Minibinder substitutions against a Holdemania G39P-domain protein

Target, the replicative helicase inhibitor G39P N-terminal domain-containing protein from Holdemania: MNKQETAKILAVIKQTYPAFYYRQSEDDIKKSVTLWQSLFEDDDAVIVGAALKSFIVSDASGYPPTPGQIKEKMRLIMHPDRLSEADAWQAVKIAMRNGIYGAEEEYAKLPEEVKRVCSVSDIRDWAKMDTEDINTVVQSNFLKGFRRRQEQLEQVAMLPSSVKRLISAQKDSVKEIEDKSC

Starting binder, 71 residues: RREFSPSSFREALLLFILDFAEFAEEEFFEEFASLYLRFRDDPELQREFYRILQEAESGEEFLERFKEIVR

In silico complex, binder last:
């Protein structure tokens, strides 16, 4: 987002939390705009604005948001269909229906969040197990791993854009070009 | 001038989110972001949403009419 958009975001924060900005000079405002613009330079201002409002309506603390808290809200509102534990487990159960002979094909259809916590071999092996073992031990272990992985991803999402670019370069593939061409 | 353009639409939408929808519940902003991401690069949908922005009296009315268009 540009400096004009950044200034609008900061003005709303100042108006919502005026006691924290009472003695802010014009020079302090310019420095804040420059800093926040650099932290959100690759971000869509409409999304940043929606995240700010989401933070304000959910805030019980009375303290202004930090850039990291706004980035966290951006991630949450941009992925409103984040896979629930119930939906993740349901996806695995569906894959197990054809897991003996079609494990590779069914695994490829799984959500990325599920793929991070299981393998093709898991789908094949689970498809051979009794329902009692699946609904007790396998389900419990899967959901524990799923929760841990989702928590790890939230920690990575708080990283600066420069660090995120380094992470993305290690995983670079055809993903963005193919998604855009559709 | 107040003619539609992609840049004037984005500015109007930013101001709407910051000023007009200020008492919406948290779920509103999740639904709004999901819909916005679908249409932000489609000028025909942007024109329809710009018209609704001028007519809607609340964030809930805006989302309701918006969902009908993309449904």
């Amino acid at each position: 987002m540009n400096k004009q958009e950044t200034a609008k975001i900061l003005a709303v924060i100042k108006q919502t939390y005026p006691a924290f900005y009472y003695r802010q000079s014009e020079d302090d405002i310019k420095k804040s705009v420059t800093l926040w613009q650099s932290l959100f330079e690759d971000d869509d201002a409409v999304i940043v604005g929606a995240a700010l409002k989401s933070f304000i309506v959910s805030d019980a603390s009375g303290y202004p948001p930090t850039p990291g808290q706004i980035k966290e809200k951006m991630r949450l509102i941009m992925h409103p269909d984040r896979l629930s534990e119930a939906d993740a487990w349901q996806a695995v159960k569906i894959a197990m229906r054809n897991g003996i002979y079609g494990a590779e094909e069914e695994y490829a259809k799984l959500p990325e969040e599920v793929k991070r916590v299981c393998s093709v071999s898991d789908i094949r092996d689970w498809a051979k197990m009794d329902t009692e073992d699946i609904n007790t031990v396998v389900q419990s272990n899967f959901l524990k791993g799923f929760r841990r992985r989702q928590e790890q991803l939230e920690q990575v999402a708080m990283l600066p854009s420069s660090v995120k670019r380094l992470i993305s370069a290690q995983k670079d593939s055809v993903k963005e070009i193919e998604d855009k061409s559709c | 001038r107040r003619e539609f353009s992609p840049s004037s639409f984005r500015e109007a939408l930013l101001l709407f989110i910051l000023d007009f929808a200020e008492f919406a519940e948290e779920e509103f902003f999740e639904e709004f972001a999901s819909l916005y991401l679908r249409f932000r690069d489609d000028p025909e949908l942007q024109r329809e949403f710009y018209r609704i922005l001028q007519e809607a009296e609340s964030g809930e009315e805006f989302l309701e009419r918006f969902k009908e268009i993309v449904r």

The site is mostly helical. The binder's first helix lies against target Glu5, Lys8, Ile9, Val12 and the stretch from Ala45 to Lys53. Its second helix runs from target Val57 and Lys73, past Ile77 and Met78, to Asp44 in a loop. Nothing here is measured: all structures and binding outcomes are computational predictions.

Step 1. Benchmarked against the starting binder, the variant with Leu14 to Phe, Phe20 to Val and Glu30 to Ile ranks higher for predicted binding. In helix 1, the larger Phe14 keeps leucine's contacts with target Glu5, Ala45 and Val46 and also reaches Lys8 and Ile9, plausibly filling the space better. Loop residue Val20 gains a backbone hydrogen bond to target Lys53, while Ile30 only grazes Ser54 and Ile77. The credit cannot be divided, and all three enter the running best.

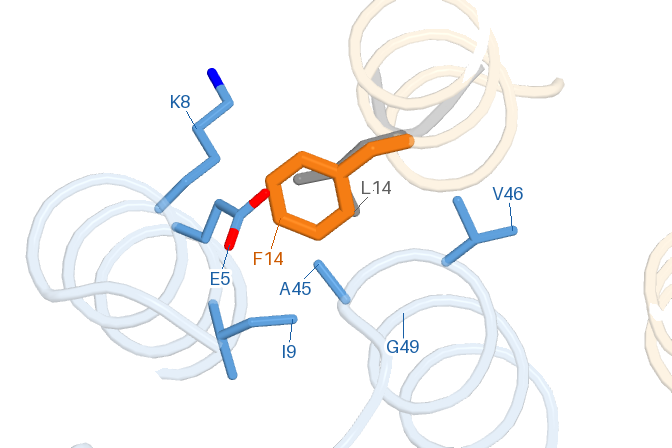
Leu14 to Phe among target Glu5, Lys8, Ile9, Ala45 and Val46, with the old side chain gray, the new one orange and target residues blue. Throughout, dashed lines are the polar contacts of just the one model drawn; the discussion ignores those that don't recur across predictions.

Step 2. Combining Leu13 to His, Leu18 to Val and Glu26 to Phe probably impairs predicted binding severely. No reliable pose emerges. In the running best, Leu13 and Leu18 rest against target Val46 and Val12, and Glu26, in helix 2, bonds to Ser54 and Lys73. Phenylalanine can make neither polar bond, which may contribute. The variant is dropped.

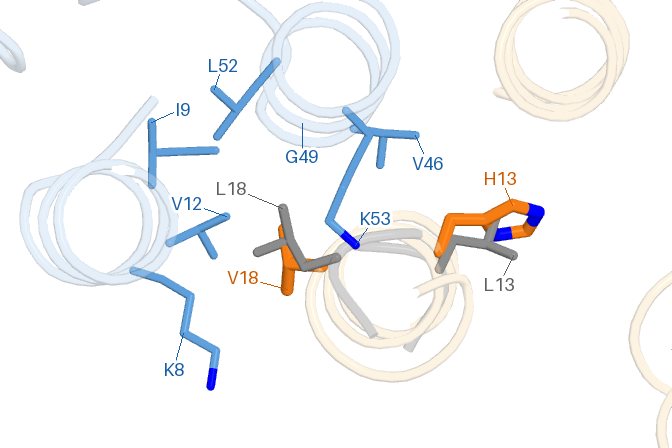
Leu18 to Val and Leu13 to His near target Val12, Val46 and Lys53.

Step 3. The computed outcome of Leu13 to Gln, Leu18 to Phe and Ala33 to Gly is a large loss of binding, without a dependable pose. Glutamine is polar beside target Val46, phenylalanine may crowd Val12, and glycine removes the helix 2 methyl that meets Ile77. Any could be responsible, and none is kept.

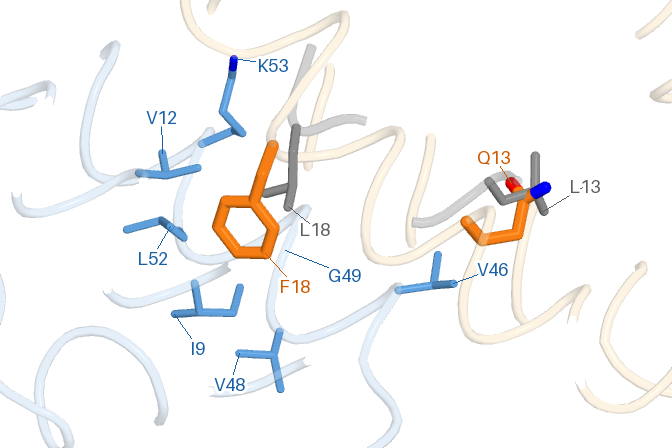
Leu18 to Phe and Leu13 to Gln, overlaid on the earlier pose near target Val12, Val46 and Lys53.

Step 4. If Phe49 to Leu and Phe62 to Val are introduced into the binder, binding is predicted to improve greatly. These positions, in helices 3 and 4, make no lasting target contact before or after, so contacts do not explain the gain. Smaller side chains might let the binder's own helices settle differently. Both are carried forward.

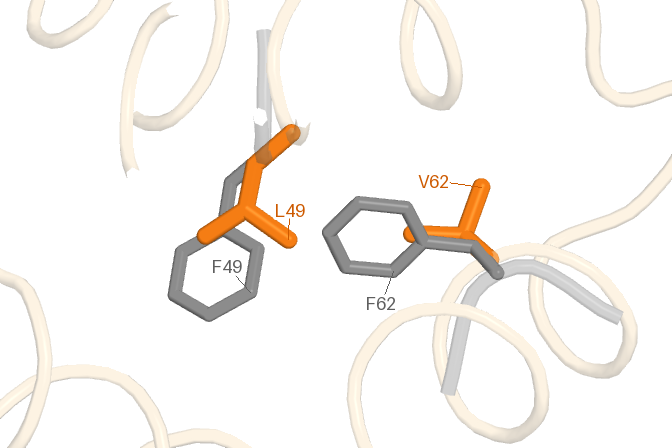
Phe49 to Leu and Phe62 to Val, with no target residue near enough to draw.

Step 5. With Glu26 to Lys and Leu37 to Tyr applied, modelled binding is reduced. Lys26 lies against target Val57, giving up the Ser54 hydrogen bond and Lys73 salt bridge, as a charge reversal would suggest. Tyr37 keeps leucine's contacts with target Ile47 and Met78. Binder Ser34 gains a bond to the Ile77 backbone, but Arg40 loses its bridge to target Asp44. The running best stands.

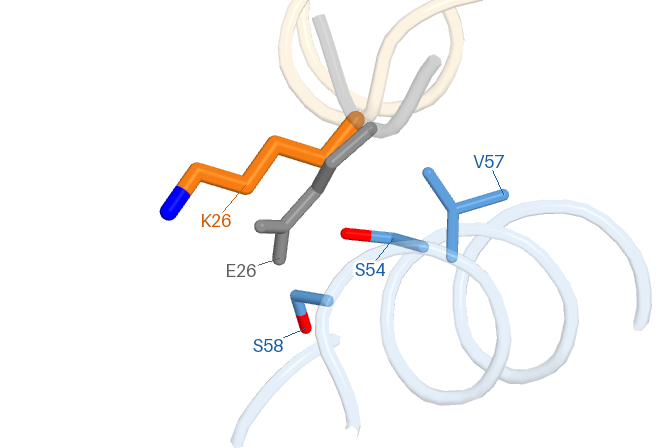
Glu26 to Lys near target Ser54, Val57 and Ser58, with the old binder overlaid on the new pose.

Step 6. Against the running best, the variant with Glu26 to Arg, Phe29 to His and Phe32 to Gly ranks far lower for predicted binding. Its placement is too uncertain to read. Arg26 would bring positive charge toward target Lys73, His29 would offer Lys53, Ser54 and Val57 a more polar ring, and Gly32 could loosen helix 2. All are discarded.

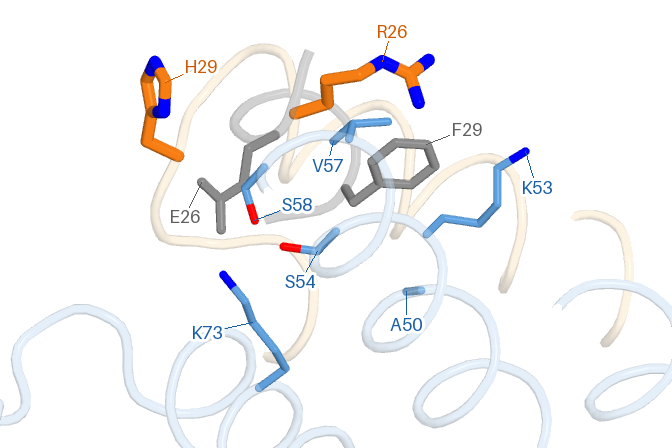
Phe29 to His and Glu26 to Arg, overlaid on the earlier pose near target Lys53, Ser54, Val57 and Lys73.

Step 7. Arg10 to Leu with Phe14 to Tyr probably impairs binding in the model. Tyr14 keeps phenylalanine's contacts and adds a hydrogen bond to the backbone of target Glu5. Leu10 still brushes target Val46 but loses arginine's faint contact with Asp44. The new bond may not repay burying a hydroxyl, or the lost charge may matter. Neither is kept.

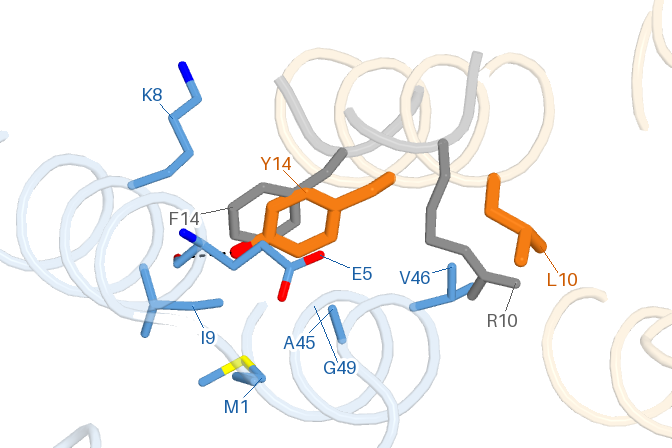
Phe14 to Tyr and Arg10 to Leu near target Glu5, Lys8, Ile9 and Val46.

Step 8. The predicted outcome of Asp19 to Asn, Ser34 to Gln and Glu60 to Arg is a gain in binding. None of the old residues holds a steady target contact. The longer Gln34 now reaches from helix 2 to lie against target Ile77 and hydrogen-bond to its backbone, a plausible though unisolated cause. Asn19 skims target Lys53, Arg60 stays off the interface, and binder Leu13 loosens from Val46. This becomes the running best.

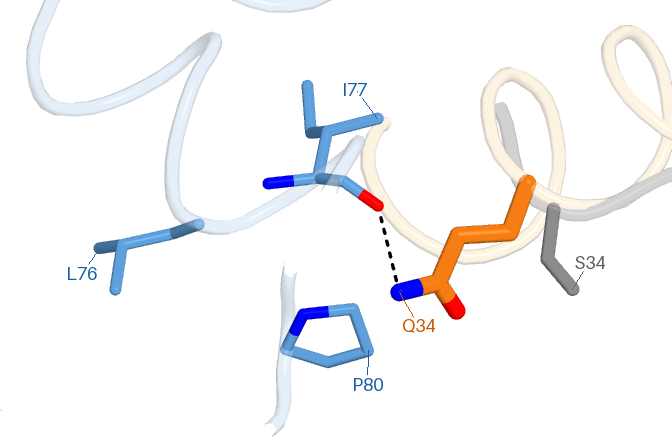
Ser34 to Gln beside target Leu76, Ile77 and Pro80.

Step 9. If Arg2 to Pro and Ala24 to Val are introduced, binding is expected to improve. Both sit in loops. Position 2 stays clear of the target, and position 24 only grazes target Val57 either way, so the contacts offer no explanation. Both join the running best.

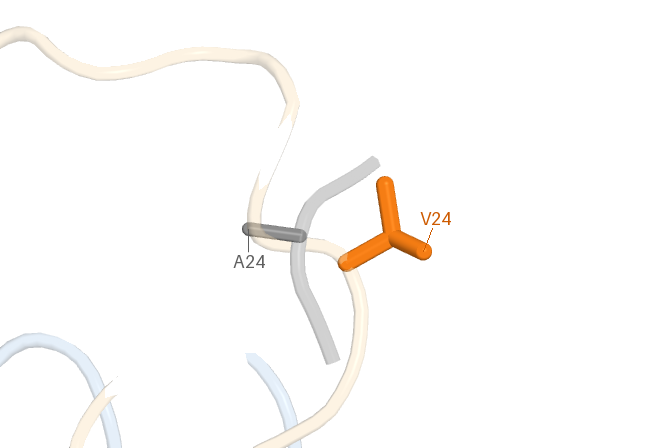
Ala24 to Val, with no target residue close enough to show.

Step 10. With Phe14 to Gly, Glu25 to Ser and Gln34 to Arg applied, computed binding is reduced. Gly14 retains only a trace of contact with target Val46, vacating the space the ring filled. That likely outweighs Arg34's added bond to the target Leu76 backbone and contact with Pro80. Ser25, like glutamate, just brushes target Val57. The variant is set aside.

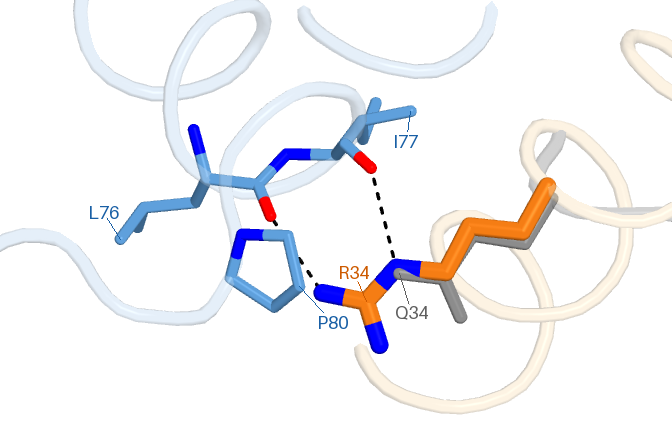
Gln34 to Arg beside target Leu76, Ile77 and Pro80.

Step 11. Compared with the running best, the variant with Leu18 to Val, Val24 to Ile and Phe29 to Ile ranks lower for predicted binding. The shorter Val18 meets target Lys8 but loses Val12 and the backbone bond to Lys53, as binder Ile17 also loses its Lys53 bond. Ile29 keeps phenylalanine's partners and adds target Ala50, while Ile24 remains marginal. A poorer fit of helix 1 is one reading. None is retained.

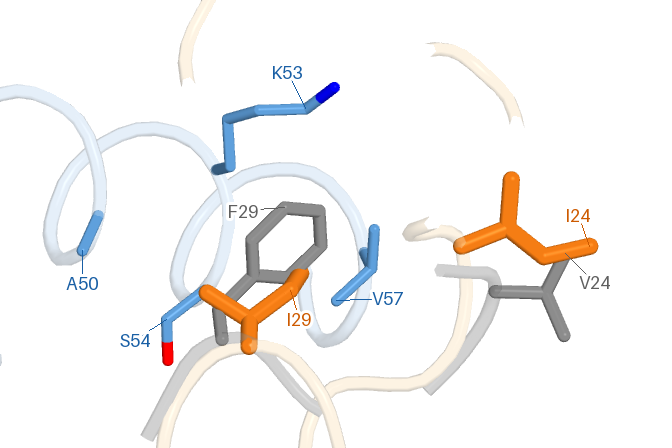
Phe29 to Ile and Val24 to Ile near target Ala50, Lys53, Ser54 and Val57.

Step 12. Leu13 to Ile with Phe14 to Arg probably weakens predicted binding. Ile13 sits more firmly against target Val46, but Arg14 keeps only Glu5 and Ala45 of the ring's partners. The pose shifts, with binder Leu15 leaving target Lys8 and Ile17 losing its Lys53 bond. A flexible, charged chain seems a poor fit for this largely hydrophobic spot. Both are dropped.

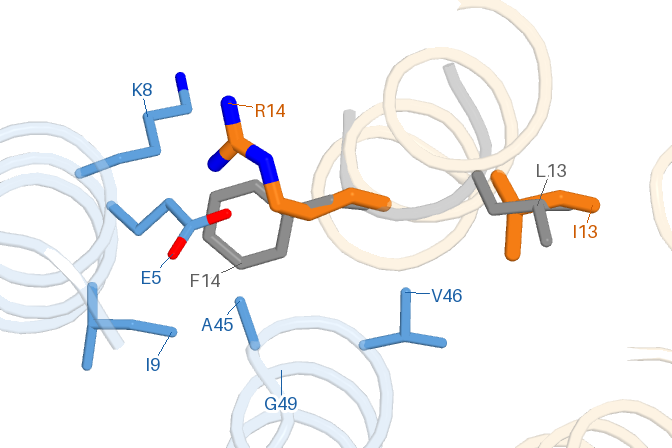
Phe14 to Arg and Leu13 to Ile near target Glu5, Lys8, Ile9, Ala45 and Val46.

Step 13. The modelled outcome of Asn19 to Trp, Val20 to Gln and Tyr36 to Met is a large loss of binding. Trp19 reaches target Val12 and Gln15, and Gln20 preserves the backbone bond to Lys53. Met36, in helix 2, still covers target Val46 and Ile47 but lacks the hydroxyl that bonded to Asp44, and binder Arg40 loses its bridge there too. Releasing Asp44 is a likely cost. The running best is unchanged.

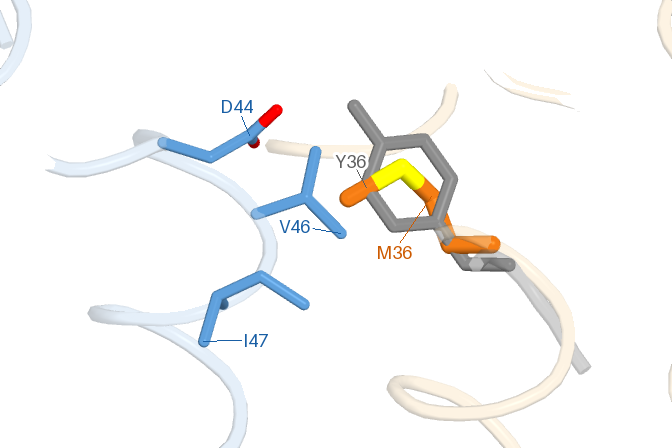
Tyr36 to Met beside target Asp44, Val46 and Ile47.

Step 14. If Arg10 to Pro and Leu18 to Ile are introduced, binding is predicted to weaken. Pro10 loses the light touch on target Asp44 and may disturb helix 1. Ile18 keeps leucine's contacts and adds target Lys8, but neighbouring Ile17 loses its backbone bond to Lys53, perhaps because the branched side chain seats the helix differently. Neither is carried forward.

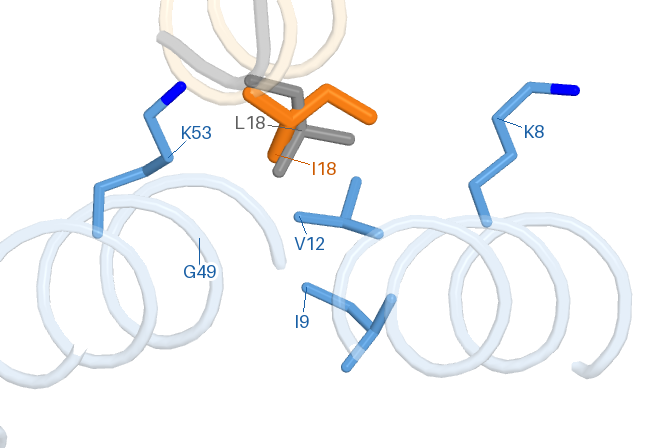
Leu18 to Ile near target Lys8, Ile9, Val12 and Lys53.

Step 15. With Ile17 to Phe, Tyr36 to Arg and Arg40 to Lys applied, expected binding is sharply reduced. Phe17 trades target Gly49 and the Lys53 bond for Val46, suggesting that it is too bulky here. Arg36 forms a salt bridge with target Asp44 in place of tyrosine's hydrogen bond, but Lys40 leaves the interface. Binder Gln34 also loses its bond to Ile77. The variant is discarded.

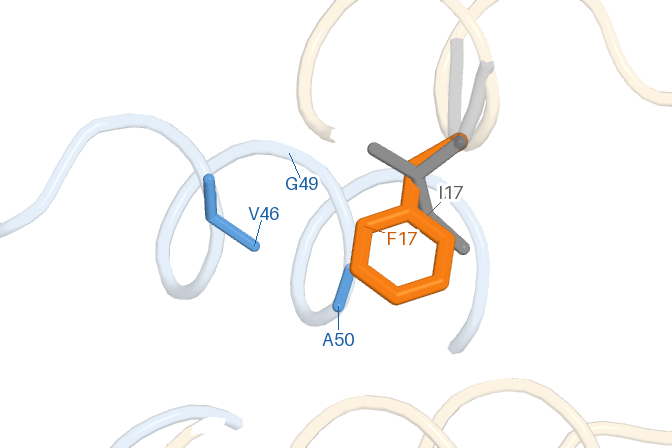
Ile17 to Phe near target Val46, Gly49 and Ala50.

Step 16. Set against the running best, the variant with Phe14 to Tyr and Leu37 to Glu ranks far lower for predicted binding. No trustworthy pose is found. Tyr14 allowed one in step 7, so suspicion falls mainly on Glu37, which would put a charge where leucine meets hydrophobic target Ile47 and Met78. Neither is kept.

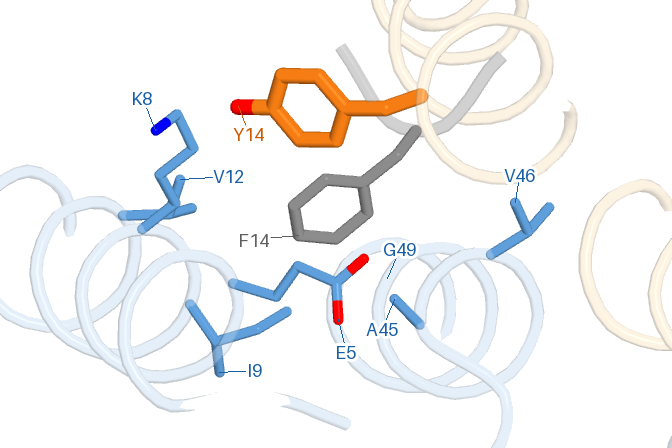
Phe14 to Tyr, overlaid on the earlier pose near target Glu5, Lys8, Ile9 and Val46.

The overall best combines steps 1, 4, 8 and 9. Its interface is modelled with confidence, and its predicted binding ranks far above the start.

Final binder: RPEFSPSSFREALFLFILNVAEFVEEEFFIEFAQLYLRFRDDPELQRELYRILQEAESGREVLERFKEIVR

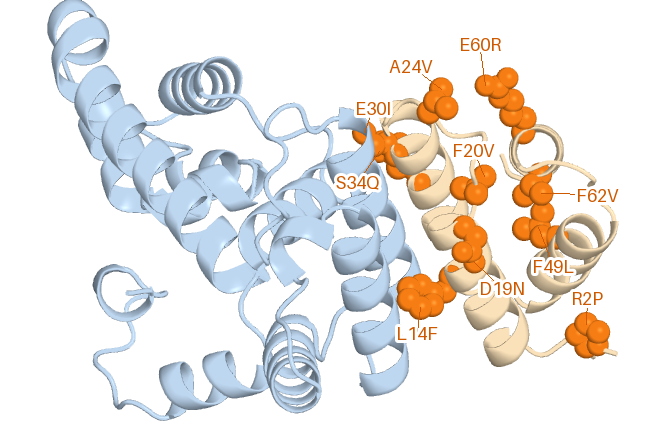
The final complex, target pale blue and binder pale orange, with side chains that differ from the start as orange spheres.

Every step changes several residues, so preferences at single positions are inferences. In helix 1, the predictions favor Phe14 between target Ile9, Ala45 and Val46, Leu15 against Lys8, Ile17 over Gly49 and Ala50, and Leu18 against Val12. The backbones of binder positions 17, 18 and 20 hold target Lys53.

In helix 2 and the following loop, they favor acidic Glu26 toward target Lys73 and Ser54, Phe29 beside Val57, and small Ala33 and hydrogen-bonding Gln34 at Ile77. Hydrophobic Leu37 suits target Ile47 and Met78, while Tyr36 and Arg40 together secure Asp44. Away from the interface, the smaller Leu49 and Val62 are favored as a pair.

The predictions argue against glycine or polar side chains at binder position 14, polar ones at 13, replacing Leu18, positive charge at 26, negative charge at 37, and giving up Tyr36 or Arg40. Added contacts do not by themselves mean better predicted binding when established ones are lost.